# Designing a minibinder along the strand of an AsnC family regulator

A phenylalanine near the end of the target chain is the landmark of this site, an aromatic ring on a strand otherwise rich in threonine. The target is an AsnC family transcriptional regulator from Paracoccaceae, possibly just one domain of it, and the binder is a 73-residue miniprotein. All structures and binding effects described here were computed, and none was measured.

Target sequence: MRCVFVQFRCQPGQTYEVAEAIYDREVVSELFSTSGDYDLLAKVYIPDGQDVGHYLSDRLFDIPGISRTLTTITFKAF

Starting binder: ESFSLTITIEFDGNGRLSSVAANISGSSPDFDPEEVLEELEEFRDGFREQYGDNEEAVEAIEEAVERLRELVS

In the starting model, the binder's first strand paired with the target's strand through backbone hydrogen bonds, from binder Ile7, Ile9, Phe11 and Gly13 to target Ile73, Thr71, Thr69 and Ser67, respectively. Binder Leu5, Ile7, Val36, Glu39 and Leu40 surrounded the landmark ring, Phe75, while the binder's first helix continued toward target Val52 and His54. In each round, a script mutated the parent sequence, meaning the best design so far. Mutations always refer to the binder.

## The paired strands

Round 1 introduced I9L, which was computed to be favorable. Leucine kept the strand's backbone hydrogen bond to target Thr71, though in this model it lacked isoleucine's contact with target Ile73. The two side chains differ only in branching, and the contacts did not explain the gain. Leu9 entered the parent sequence.

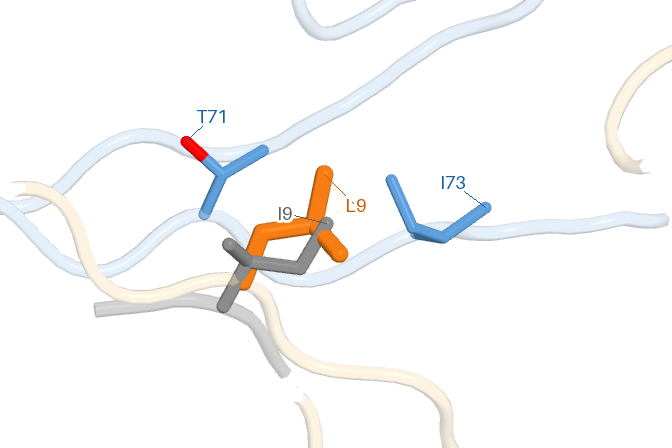
I9L beside target Thr71 and Ile73, with the old side chain in gray, the new one in orange and target residues in blue. Only one of the repeated predictions is pictured each time, with dashes for its possible hydrogen bonds; some don't hold up in repeat predictions, and the text doesn't count them.

In round 2, E10K weakened predicted binding. Glu10, on the same strand, had formed a salt bridge with target Arg68, whereas lysine only rested against target Leu70. Replacing a complementary charge with a like one probably caused the decline, and Glu10 stayed.

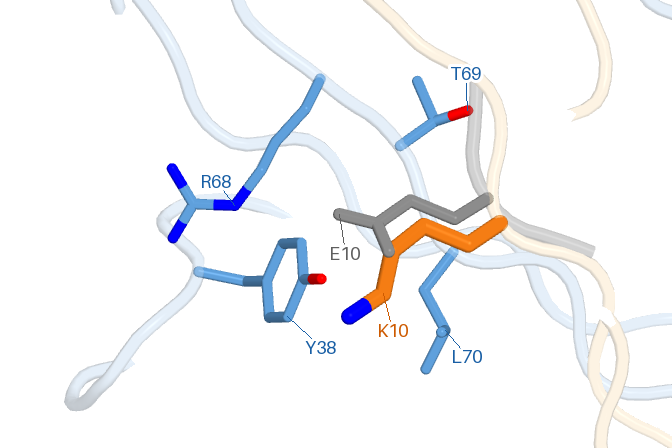
E10K with target Tyr38, Arg68, Thr69 and Leu70.

## The helix and its neighbors along the strand

Round 3 brought G46R, and the predicted effect was strongly positive. Glycine in the first helix had only grazed target Asp51, but arginine lay along the target loop of Gly49, Gln50 and Asp51. Binder Phe11 also gained contact with target Gly53, and binder Tyr51 with Asp51. A long, positive side chain plausibly suited this acidic loop, although no salt bridge appeared, and arginine also favors a helix more than glycine does. Arg46 was carried forward.

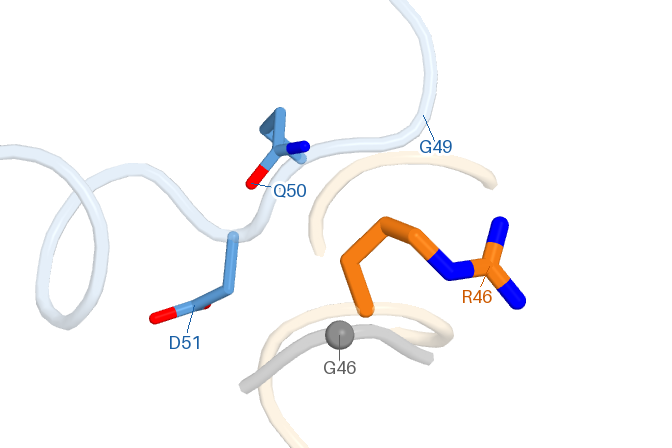
G46R with target Gly49, Gln50 and Asp51.

The pair E39F and R46S, in round 4, scored far below the parent sequence. Glu39 had touched target Phe75 and made a backbone-mediated hydrogen bond with target Arg2, while Arg46 had covered the Asp51 loop. The variant could not be placed reliably on the target, so its contacts were unknown. Either change to the helix could have been responsible, and neither was kept.

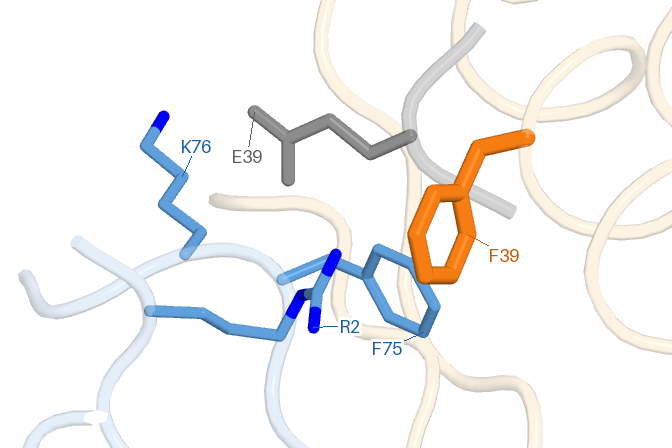
E39F with target Arg2, Phe75 and Lys76.

Round 5 combined L5N with E42Y, and predicted binding was much weaker. Asn5 made a backbone hydrogen bond to target Phe75 but gave up leucine's packing against the ring. On the helix, Glu42 had brushed target Gly49, and tyrosine found no lasting partner. Binder Ile7 and Phe43 also lost packing on target Ile73 and Val52, respectively, despite new contacts from binder Thr6 and Glu10. A polar amide may have disturbed the hydrophobic cluster, but its effect was not isolated. Both mutations were dropped.

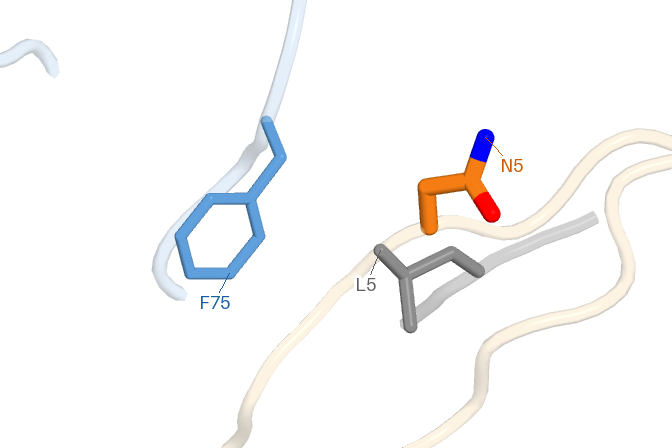
L5N beside target Phe75, with the old binder laid onto the new pose.

I7W and F43M, tested in round 6, were computed to be highly unfavorable. Ile7 on the strand had packed against target Ile73 and Phe75, and Phe43 on the helix against target Val52 and Ile73. No trustworthy complex emerged. Tryptophan may have crowded this shared patch, or methionine may have covered it poorly. The parent sequence stood.

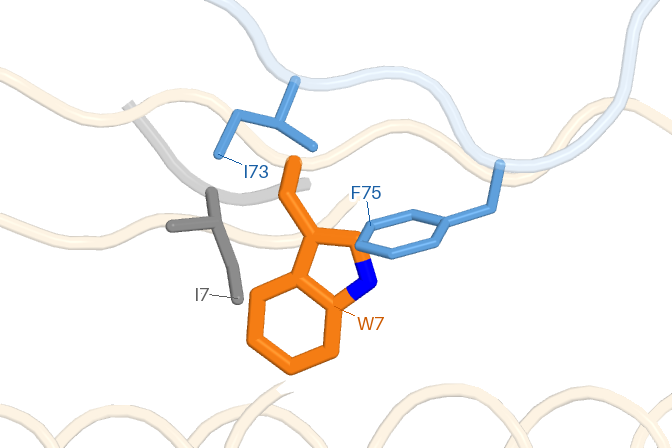
I7W with target Ile73 and Phe75.

For D12N and G15V in round 7, the predicted effect was strongly negative. Both lay in the loop after the binder's first strand, where Asp12 had lightly touched target Ser67 and Arg68, and Gly15 target Ser57 and Phe61. The variant's position was too uncertain to interpret, and such faint original contacts explained little. Glycine allows backbone angles that valine resists, so the loop's shape may have suffered. The pair was discarded.

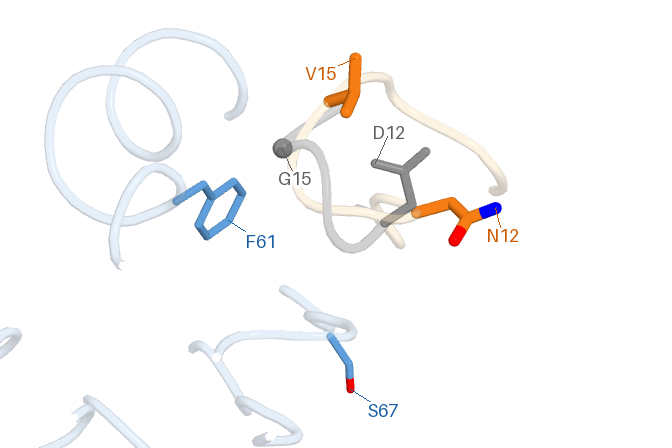
D12N and G15V with target Phe61 and Ser67.

Round 8 tested F43W alone, and it scored below the parent sequence. The larger ring kept target Ile73 and reached Phe75 but left Val52, while binder Leu5 lost its packing on Phe75. The extra bulk seemed to rearrange the hydrophobic cluster at a neighbor's expense, and Phe43 was retained.

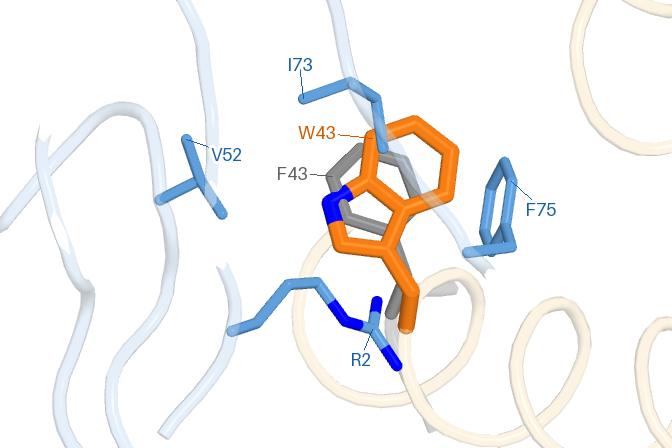
F43W with target Arg2, Val52, Ile73 and Phe75.

## Around target Asp51, His54 and Arg2

With D32V and Q50T in round 9, predicted binding became stronger. Loop residue Asp32 had barely reached target Lys76, and valine had no steady contact. On the helix, Thr50 touched target Asp51 and His54 as glutamine had, but hydrogen-bonded to Asp51 instead of His54. Elsewhere, binder Leu5 gained a backbone hydrogen bond to target Phe75, Pro33 met target Ala77, and Glu39 formed a salt bridge with target Arg2 in place of its earlier hydrogen bond. Binder Tyr51 lost contacts with Asp51 and His54. This round alone could not apportion the credit, and both mutations joined the parent sequence.

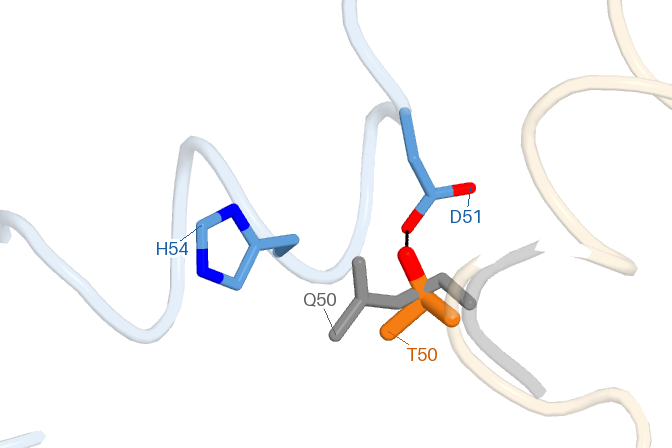
Q50T with target Asp51 and His54.

Round 10 made T50N, and the predicted effect was neutral. Asparagine still touched target Asp51 and His54 but lacked threonine's hydrogen bond. Binder Tyr51 regained its contact with Asp51 and its hydrogen bond to the His54 backbone, which may have compensated. Thr50 remained.

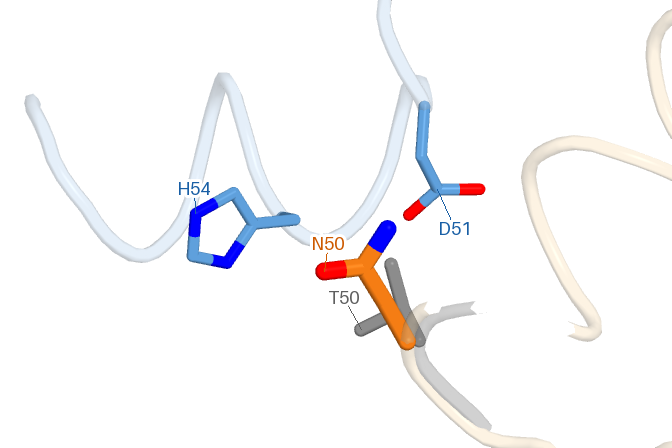
T50N with target Asp51 and His54.

E39I, in round 11, was computed to be very unfavorable. Isoleucine preserved the packing on target Phe75 but could not form the salt bridge with target Arg2. Binder Val36 also lost target Phe75 and Ala77, and Thr50 lost its hydrogen bond to target Asp51. Glutamate probably suited this helix position because its carbon chain could lie against the ring while its tip met the arginine. It was kept.

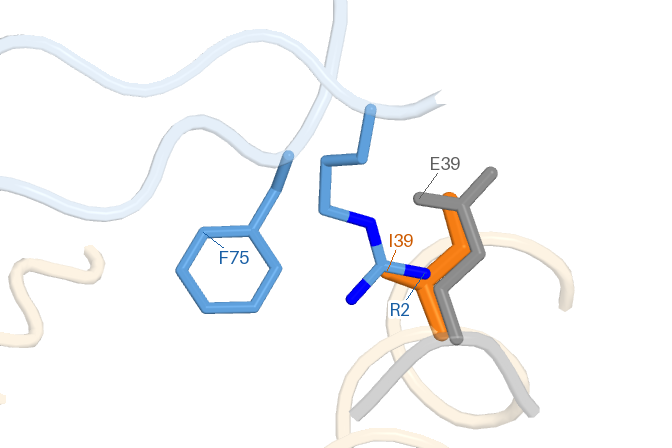
E39I with target Arg2 and Phe75.

In round 12, L9E scored below the parent sequence. Leu9 by now packed on target Ile73, and glutamate kept both that contact and the backbone bond to target Thr71. However, it brought a negative charge close to target Asp51, and the hydrogen bonds from binder Phe47 and Thr50 to that residue disappeared. Repulsion in a largely nonpolar setting was the likely cost, so Leu9 stayed.

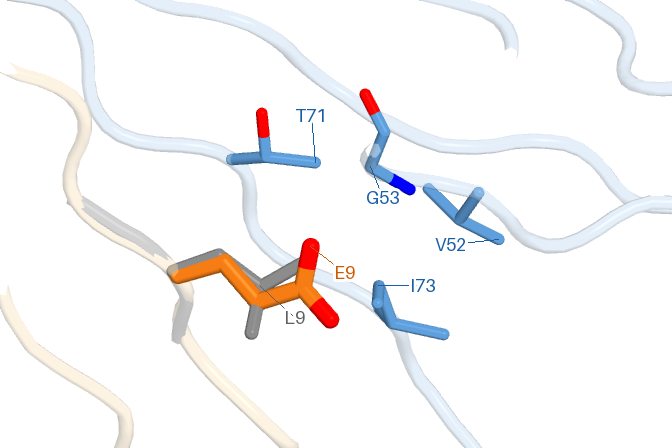
L9E with target Val52, Gly53, Thr71 and Ile73.

## The two ends of the binder's strand

Round 13 applied E1G, S4E and L68V together, with a positive predicted effect. Neither position 1, at the chain's start, nor position 68, in the second helix, held a steady target contact before or after. Ser4 had touched target Lys76, and the longer glutamate reached Thr74 as well, while binder Val36 lost contact with target Phe75. An acid near lysine was a plausible benefit, but no salt bridge appeared, and the other mutations could have acted through the binder's fold. All three were carried forward.

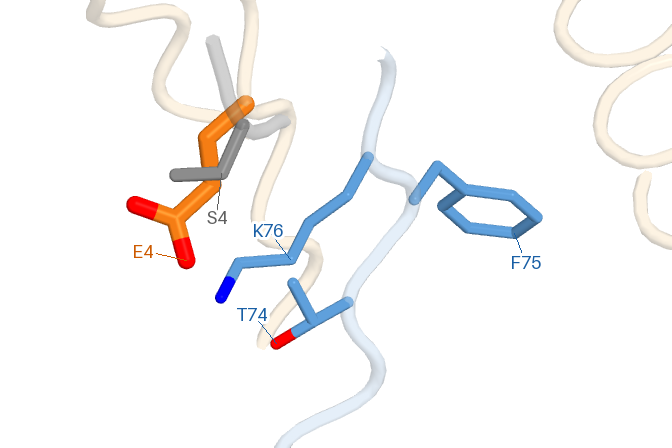
S4E with target Thr74, Phe75 and Lys76.

Predicted binding was far weaker with F3M and F47K in round 14. Phe3, at the start of the strand, had packed on target Ala77 and paired with its backbone, while Phe47 on the helix had made a backbone-mediated hydrogen bond with target Asp51. The variant yielded no dependable binding geometry. Removing two aromatic rings may have undermined the fold as well as the interface, and both mutations were rejected.

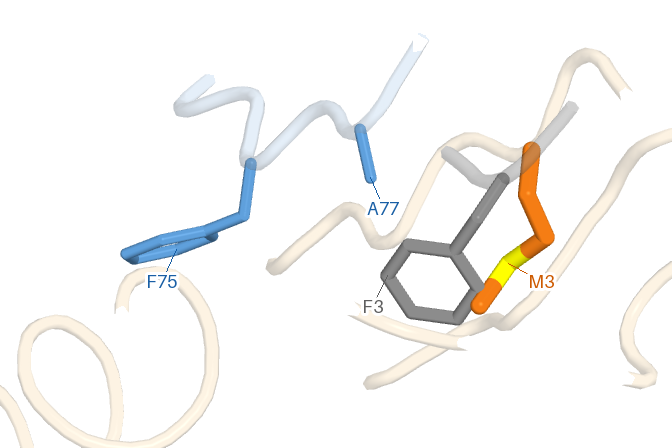
F3M with target Phe75 and Ala77, the variant laid onto the earlier design's pose.

Round 15 tried F11L, which scored well below the parent sequence, a large drop. Leucine kept the backbone bond to target Thr69 and the contact with Phe61 but no longer reached Gly53. Binder Phe43, Arg46 and Phe47 each lost a contact too, although Glu10 gained several. Because glycine has no side chain, the target helix probably offered a surface that a flat ring covered better. Phe11 was retained.

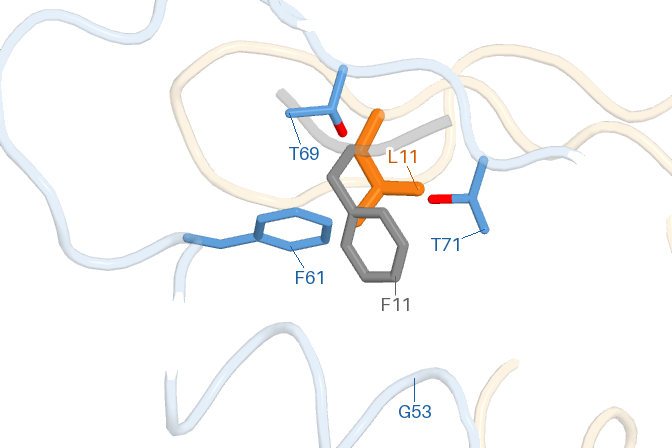
F11L with target Gly53, Phe61, Thr69 and Thr71.

T50Q, in round 16, left predicted binding essentially unchanged. The restored glutamine hydrogen-bonded to target His54 instead of Asp51 and touched both. Binder Tyr51 again bonded to the His54 backbone, and Phe11 reached target Ser57. This reversal suggested that the gain in round 9 owed more to D32V, although the background had since changed. The parent sequence kept Thr50.

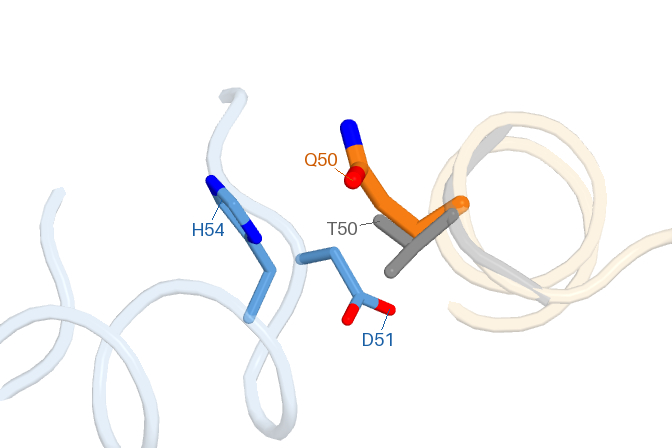
T50Q with target Asp51 and His54.

In round 17, the strand mutations E4T, T6L and F11Y had a large negative predicted effect. Thr4 lost glutamate's contacts with target Thr74 and Lys76, and Leu6 only skimmed Thr72, where threonine had skimmed Thr72 through Thr74. Tyr11 kept target Phe61 and the Thr69 bond but, like leucine, lost Gly53. The backbone bonds from binder Phe3 and Leu5 also vanished, suggesting that this end of the pairing had frayed. No single mutation could be blamed, and none was kept.

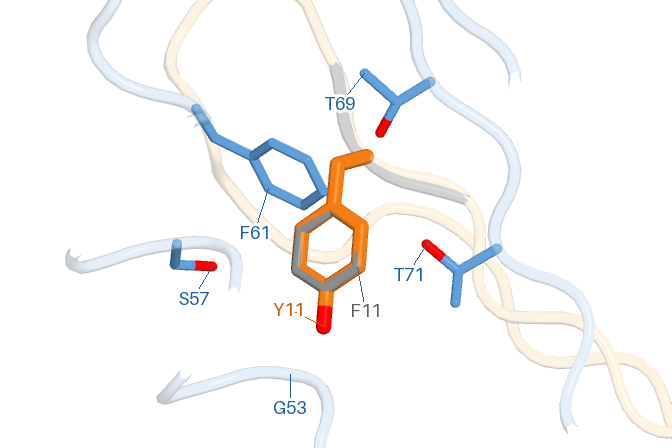
F11Y with target Gly53, Ser57, Phe61, Thr69 and Thr71.

Round 18 combined E4F, G13Q and E42Y, which were computed to be strongly unfavorable. Phe4 left target Thr74 and Lys76 and only grazed Phe75 and Phe78. Gln13 kept the loop's backbone bond to target Ser67 and added packing there, while Tyr42 hydrogen-bonded to the backbone of target Gly49. The contacts did not clearly explain so large a decline, though losing Glu4 or the flexibility of Gly13 may have contributed. All three were discarded.

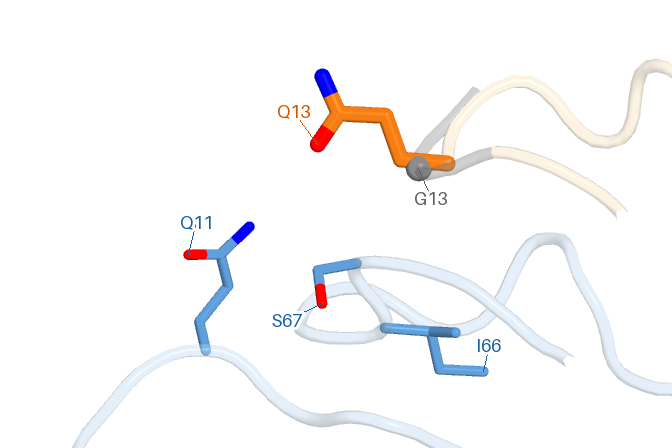
G13Q with target Gln11, Ile66 and Ser67.

## What the target asks of a binder

The best design came from round 13 and carried E1G, S4E, I9L, D32V, G46R, Q50T and L68V. Its predicted binding was far stronger than that of the starting binder, and its interface was modelled with confidence.

Final binder: GSFELTITLEFDGNGRLSSVAANISGSSPDFVPEEVLEELEEFRDRFRETYGDNEEAVEAIEEAVERVRELVS

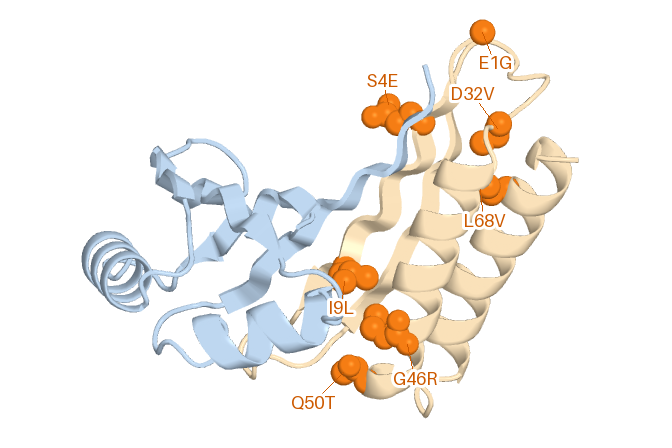
The final complex, with the target in pale blue, the binder in pale orange and side chains that differ from the start as orange spheres.

The predictions favored a binder strand paired with the target from Ser67 to Ala77, using the backbone of binder positions 3, 5, 7, 9, 11 and 13. Binder Leu5, Ile7, Leu9, Leu40 and Phe43 supplied hydrophobic cover for the patch formed by target Val52, Ile73 and Phe75. Phenylalanine was preferred to tryptophan at binder position 43, and to leucine at position 11, over target Gly53 and Phe61.

Around that core, the models favored glutamate at binder position 39 for target Arg2, and arginine at 46 along the Asp51 loop. Binder position 50 accepted threonine, asparagine or glutamine about equally. Glu4 near target Lys76 and Val32 belonged to favorable combinations, with less certain individual roles.

The predictions argued against an acid at binder position 9, near target Asp51, and against lysine at 10, near target Arg68, even though Glu10's salt bridge was absent from the final model. Changes to binder Phe3, Leu5, Ile7, Phe47 or the loop from Asp12 to Gly15 scored poorly only in combinations, so those positions called for caution rather than a firm rule.